The target is a type II toxin-antitoxin system VapC family toxin from Candidatus Woesearchaeota archaeon.

Target sequence: MRYCLDSNVIIDMFRGETAIKAKLESMEHYCITPVVLCELFKGAYAAQGKDEAIKLVEAFLHSAELLEFNEHACRLFGQRYASLKQKGKTTQESDLMIACTALSHNCILVTRNTKDFVNVQGLRVISV

Starting minibinder sequence: FNVSEEQLKRALEFKEYYLKNAEKAMEGEKFGGLSEEEKREKKRRLLRLMLLYALQPDFTQTPEEVFKESVKKVQ

Here is the predicted structure of the unmutated complex.
């Protein structure tokens, strides 16, 4: 089973948080989305010690599969966006892109905040 | 990120050890039946384990010690 990591999980990993270490260690396959990678580089370029932070993101990327935001994911985005709008619900578009990429690749989304994704139909979400 | 300079330096040191040693580790007898894709996934997991340990605060094991333990875990 492939585990797609949200930015907040990866940032906690970078901080060395022990609470999530055992769960992350047990996951054999990490994936990330292009949106998550954008968020990681955004944080790295703004950080104190920028050069080292960028190298850490690059190292993490080498340890994970980068999922494609492919045509299927884009179609799911349109479908789920319309469904949420019809129900009067909102989700950040970046979160919806992350969710639809994970959904299109049959990944389990791993996050610190499952509430951000509760309205995305068909998405399997776990917290750490 | 709020990651200490020591954690960053250690993580990059562990990555460098991985880069120098991972291909040779995949030549080991226990990995001999794996496809190139399977070996690539084993290497990815090996690097993840190296980073997970290196990023722990106050971590004291060497890159070599962690690498040997991690190779056993991915077998």
């Amino acid at each position: 089973m492939r585990y797609c990591l949200d930015s907040n999980v990866i940032i906690d990993m970078f901080r060395g948080e022990t609470a999530i270490k055992a769960k992350l260690e047990s996951m054999e396959h990490y994936c990330i989305t292009p949106v998550v990678l954008c968020e990681l580089f955004k944080g790295a370029y703004a950080a104190q010690g920028k050069d080292e932070a960028i190298k850490l993101v690059e190292a993490f990327l080498h340890s994970a599969e980068l999922l494609e935001f492919n045509e299927h994911a884009c179609r799911l985005f349109g479908q789920r966006y319309a469904s949420l709008k019809q129900k009067g619900k909102t989700t950040q578009e970046s979160d919806l892109m992350i969710a639809c990429t994970a959904l299109s690749h049959n990944c389990i989304l791993v996050t610190r905040n499952t509430k951000d994704f509760v309205n995305v139909q068909g998405l399997r979400v776990i917290s750490v | 990120f709020n990651v200490s300079e020591e954690q960053l330096k250690r993580a990059l040191e562990f990555k460098e050890y991985y880069l120098k040693n991972a291909e040779k580790a995949m030549e080991g007898e226990k990995f001999g039946g794996l496809s190139e894709e399977e070996k690539r996934e084993k290497k990815r997991r090996l690097l993840r384990l190296m980073l997970l340990y290196a990023l722990q605060p106050d971590f004291t094991q060497t890159p070599e010690e962690v690498f040997k333990e991690s190779v056993k875990k991915v077998q």

All structures and binding outcomes here are computed predictions about the interface, and none has been tested by experiment.

Round 1 swaps valine 3 to isoleucine in the binder's opening loop, and predicted affinity is essentially unchanged. Valine touches the target's Phe14 and Arg15, while the larger isoleucine keeps only Phe14. The starting design remains the running best.

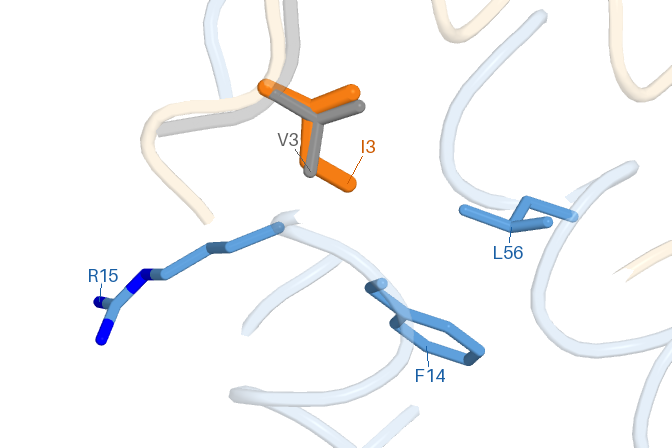
Valine 3 to isoleucine near target Phe14, Arg15 and Leu56, with the old side chain gray, the new one orange and target residues blue. Here and below, any dashes link polar atoms that lie close in one sampled model; the text follows the consensus of the predictions, so the two can differ.

Round 2 combines glutamine 7 to asparagine in helix 1 with proline 63 to alanine in helix 3, and is predicted to strengthen binding. The shorter Asn7 loses a hydrogen bond to the backbone of target Arg15, and binder position 63 has no lasting target contact either way. Elsewhere, binder Phe1 gains target Ala47 and binder Leu52 gains target Lys21. Removing proline may steady the helix, but neither swap can be credited alone. Both carry forward.

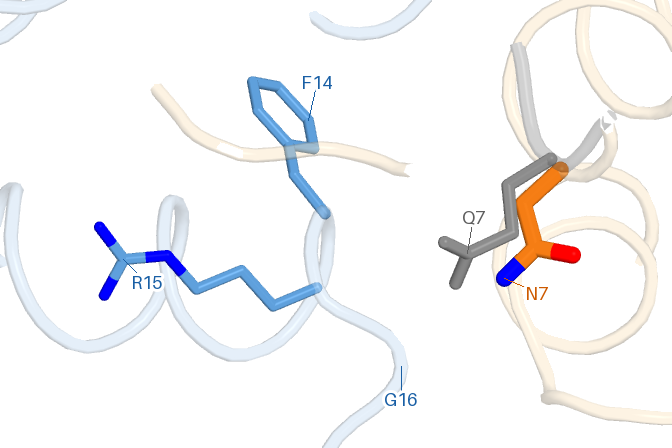
Glutamine 7 to asparagine near target Phe14, Arg15 and Gly16.

In round 3, arginine 45 to glutamate in helix 2 is computed to be strongly unfavorable. Arginine rests against target Glu28 and forms a salt bridge with it. Glutamate puts two negative charges together instead, a likely cause of the loss. Arg45 stays.

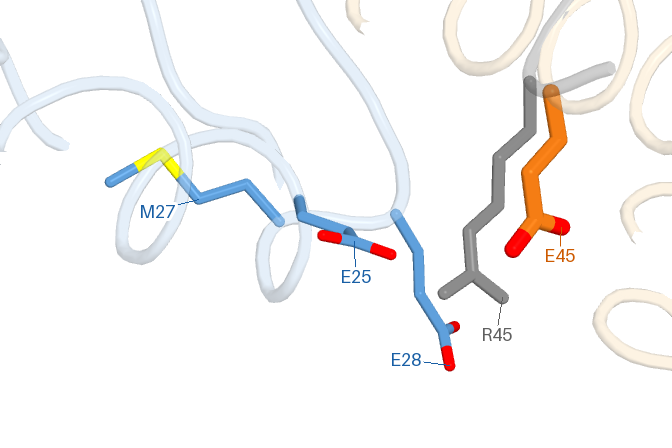
Arginine 45 to glutamate near target Glu25, Met27 and Glu28.

Round 4 pairs leucine 47 to asparagine with arginine 48 to histidine in helix 2, and predicted affinity decreases. Asn47 trades packing against target His62 for a hydrogen bond to its backbone. His48 still touches target Tyr30 but lacks arginine's bonds to the target backbone at Glu28 and Ser63. Either swap could be responsible, and both are dropped.

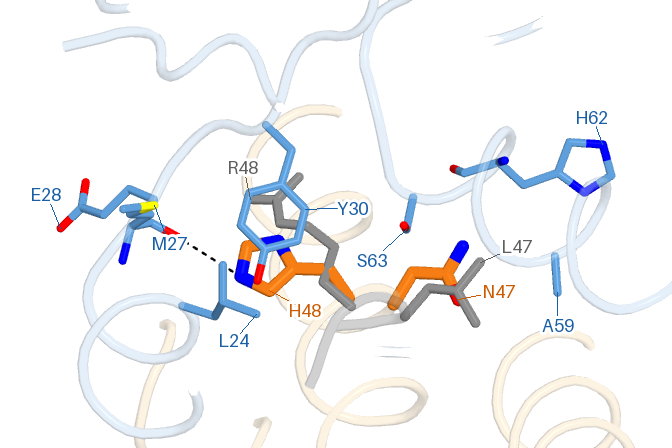
Leucine 47 to asparagine and arginine 48 to histidine near target Glu28, Tyr30, His62 and Ser63.

Round 5, arginine 45 to isoleucine, is predicted to weaken binding greatly and is discarded. Isoleucine only grazes target Glu28 and cannot form the salt bridge. Since a neutral replacement also fares badly, losing arginine probably matters in itself, beyond any repulsion from glutamate.

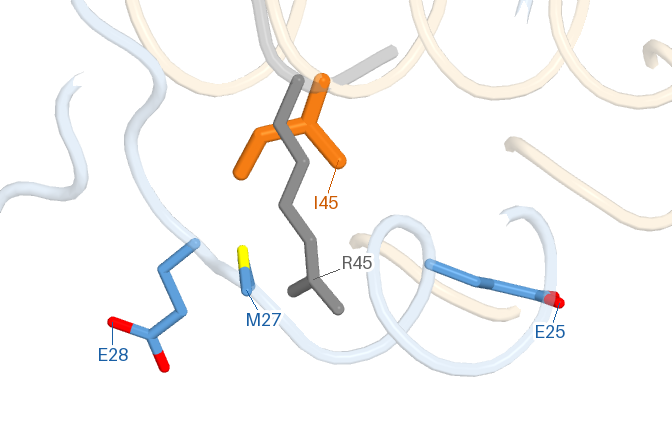
Arginine 45 to isoleucine near target Glu25, Met27 and Glu28.

In round 6, leucine 12 to histidine in helix 1 is predicted to be harmful. Leucine lies against target Lys55, whereas histidine makes only glancing contact with it and with target Glu52. The rigid, polar ring may fit this spot poorly. Leu12 stays.

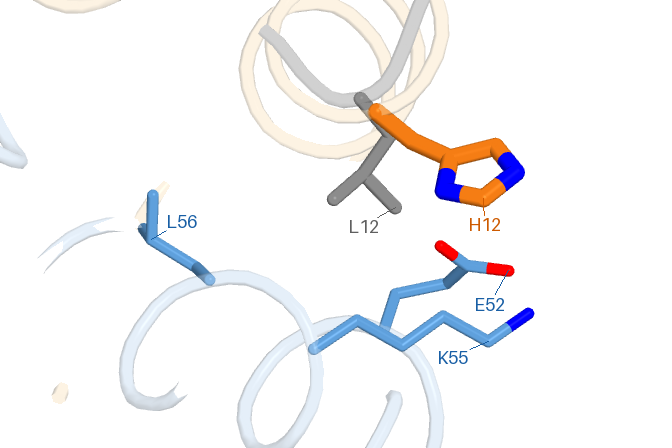
Leucine 12 to histidine near target Glu52, Lys55 and Leu56.

Round 7 swaps leucine 47 to methionine, and predicted affinity increases. Methionine keeps target His62 and Ser63 and also reaches Ala59, suggesting that a longer, flexible nonpolar chain follows this surface better. Binder Arg48 also gains hydrogen bonds to the target backbone at Leu24 and Met27, although binder Arg45 stops packing against target Glu28. Met47 joins the running best.

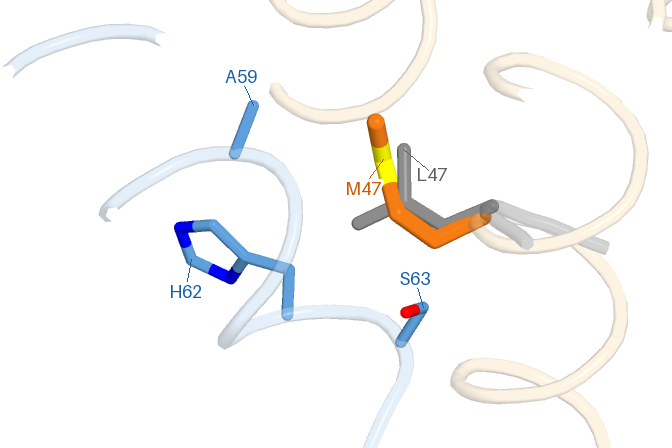
Leucine 47 to methionine near target Ala59, His62 and Ser63.

Round 8, methionine 47 to glutamine, is computed to be highly unfavorable. Glutamine hydrogen-bonds to the backbone of target His62 but loses target Ala59, and binder Arg48 loses its bond to target Leu24. Glutamine and methionine are similar in length, so nonpolar character seems to count here. Met47 stays.

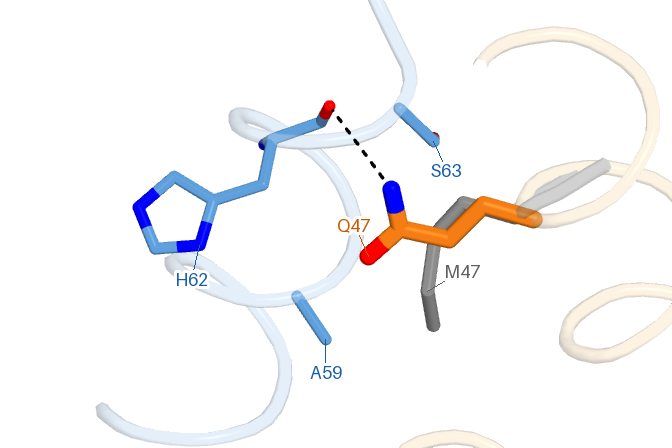
Methionine 47 to glutamine near target Ala59, His62 and Ser63.

In round 9, lysine 15 to phenylalanine in helix 1 is predicted to be helpful. Lysine touches only target Ala59, while the ring spreads across target Glu58, Ala59 and His62. Binder Tyr18 now meets that histidine too, and binder Leu12 gains target Glu52. Broader coverage of this target helix plausibly explains the gain, and Phe15 carries forward.

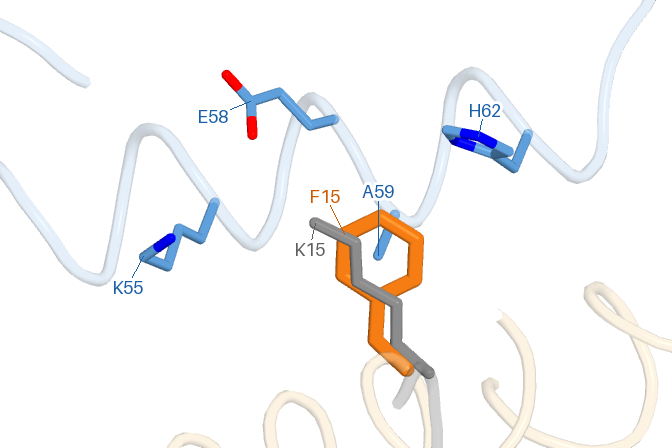
Lysine 15 to phenylalanine near target Lys55, Glu58, Ala59 and His62.

Round 10 swaps phenylalanine 1 to glutamate at the binder's tip and is predicted to weaken binding. Phenylalanine sits among target Phe14, Gly43, Ala44, Ala53 and Val57, with its backbone hydrogen-bonded to target Arg15. Glutamate retains only the Phe14 contact, probably because a charge is ill suited to this nonpolar pocket. Phe1 stays.

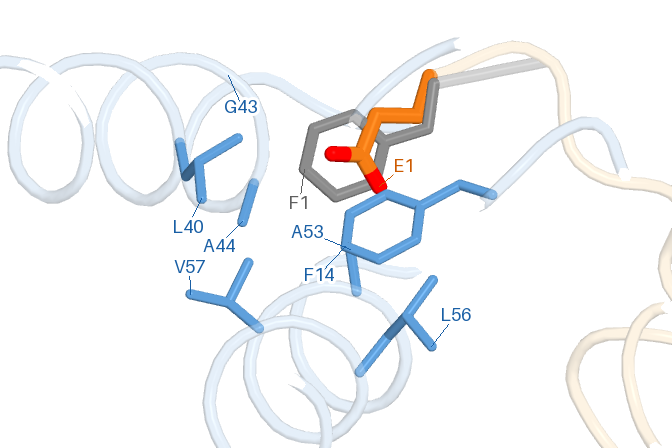
Phenylalanine 1 to glutamate near target Phe14, Gly43, Ala44, Ala53 and Val57.

In round 11, lysine 43 to leucine in helix 2 is predicted to be harmless but brings no gain. Both side chains merely brush target His62, so their chemistry seems to matter little. The running best is unchanged.

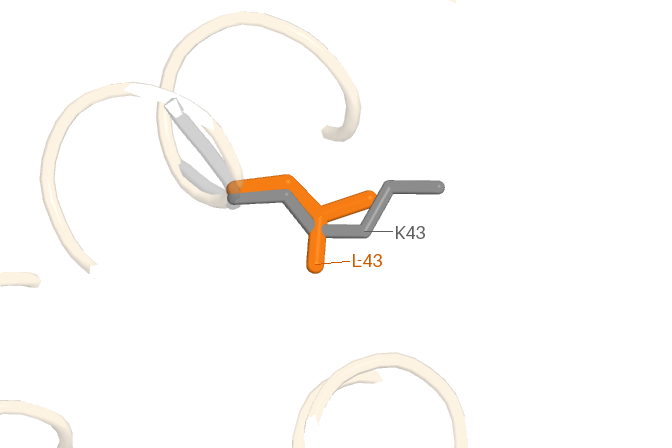
Lysine 43 to leucine, with no target residue close enough to be drawn.

Round 12, glutamate 41 to asparagine in helix 2, leaves predicted affinity about level. Glutamate touches and hydrogen-bonds to target His29, which asparagine scarcely reaches. That bond appears dispensable, though the swap is not kept.

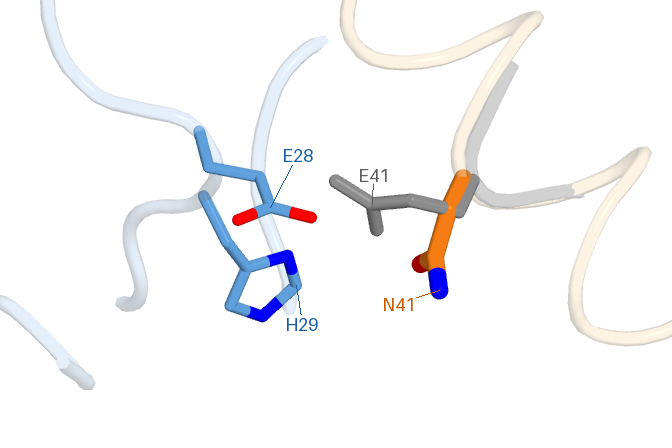
Glutamate 41 to asparagine near target Glu28 and His29.

Round 13 swaps leucine 52 to tyrosine in helix 2, and predicted affinity decreases sharply. Leucine nestles among target Met13, Lys21, Leu24 and Glu25. Tyrosine adds a hydrogen bond to Glu25 but loses both nonpolar partners, and binder Arg48, Leu49 and Leu51 lose contacts too. The ring is probably too bulky and polar for this site. Leu52 stays.

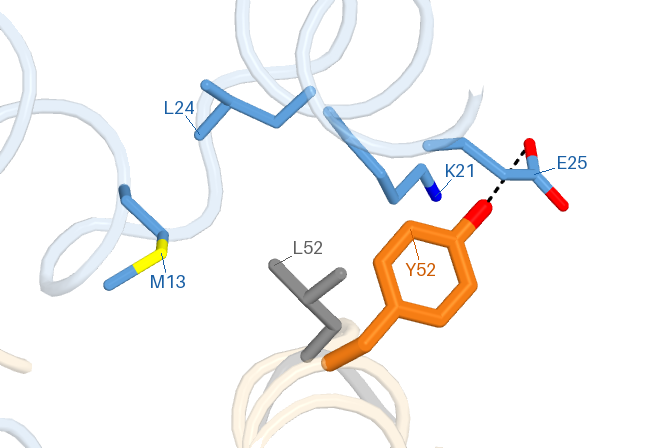
Leucine 52 to tyrosine near target Met13, Lys21, Leu24 and Glu25.

Round 14 combines phenylalanine 1 to tryptophan with phenylalanine 15 to lysine, and the pair is computed to be unfavorable. Tryptophan keeps the pocket contacts and adds target Ile11 and Leu40. Lys15 falls back to target Ala59 alone, and binder Tyr18 loses target His62. Undoing round 9 could explain the decline, so tryptophan's own effect is unknown. Neither swap is kept.

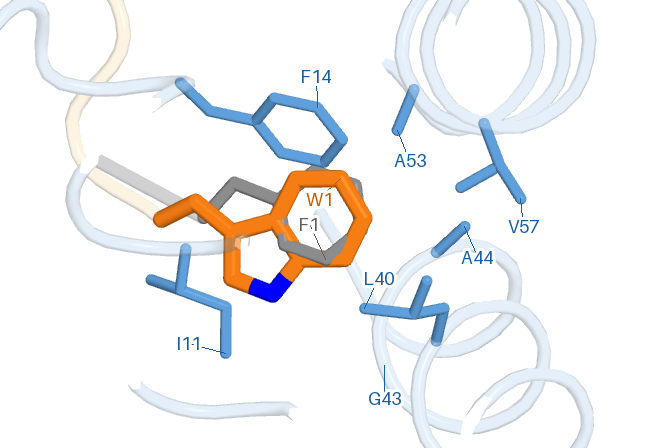
Phenylalanine 1 to tryptophan near target Ile11, Phe14, Leu40, Ala44 and Val57.

In round 15, tyrosine 18 to serine in helix 1 is predicted to be very harmful. Serine no longer reaches target His62, where the tyrosine rests. Binder Leu19 also loses that histidine and binder Phe15 loses target Glu58, suggesting that the ring supports its neighbors' packing as well. Tyr18 stays.

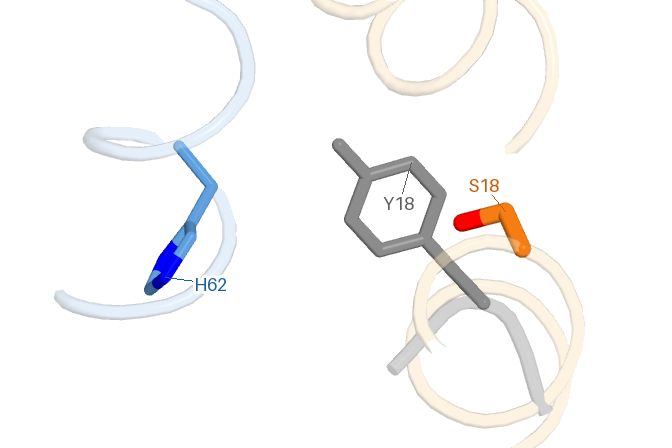
Tyrosine 18 to serine near target His62.

Round 16, leucine 12 to glycine, is computed to be roughly neutral and is not kept. Leucine's packing against target Glu52 and Lys55 largely disappears, but binder Phe15 now touches that lysine and binder Glu16 forms a salt bridge with it. These contacts may compensate, so lost leucine packing alone may not explain histidine's earlier penalty.

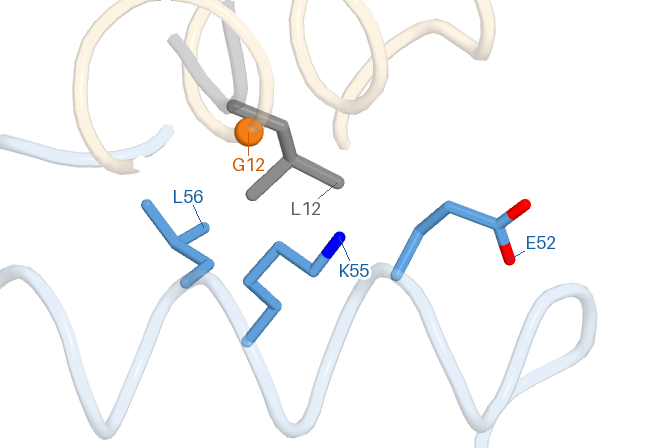
Leucine 12 to glycine near target Glu52, Lys55 and Leu56.

The best design overall comes from round 9 and carries glutamine 7 to asparagine, lysine 15 to phenylalanine, leucine 47 to methionine and proline 63 to alanine. Its interface is modelled with confidence, and its predicted binding is far better than that of the starting design.

Final sequence: FNVSEENLKRALEFFEYYLKNAEKAMEGEKFGGLSEEEKREKKRRLMRLMLLYALQPDFTQTAEEVFKESVKKVQ

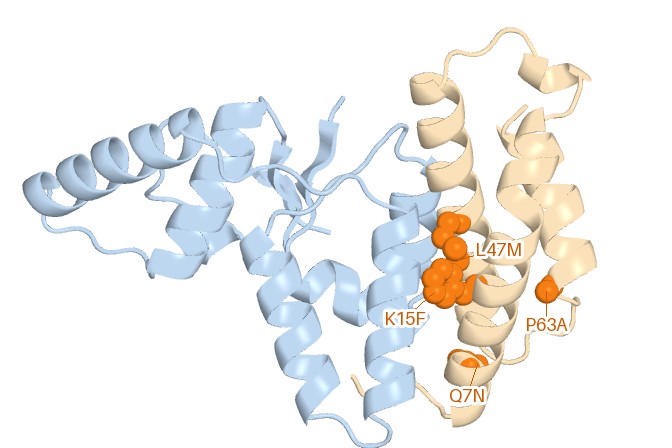
The whole final complex, with the target pale blue, the binder pale orange and side chains that differ from the start as orange spheres.

Against this target, the predictions favor nonpolar side chains fitted to three patches. Binder position 1 suits an aromatic ring in the pocket around target Phe14, Ala44 and Val57. Binder position 52 suits leucine against target Met13 and Leu24. The target stretch from Glu58 to Ser63 is best covered by aromatic rings at binder positions 15 and 18, with methionine at 47.

Among the binder's polar residues, the predictions favor arginine at 45, near target Glu28, although it has no steady contact in the final model. Arginine at 48, which bonds to the target backbone, also looks worth keeping, but it is never swapped alone. Binder positions 3, 41 and 43 tolerate the swaps tried, and 12 accepts glycine but not histidine.

The predictions argue against a negative charge at binder position 1 or 45, isoleucine at 45, a small side chain at 18, a polar amide at 47 and a bulky polar ring at 52. At both 47 and 52, a new hydrogen bond does not appear to repay the loss of nonpolar packing.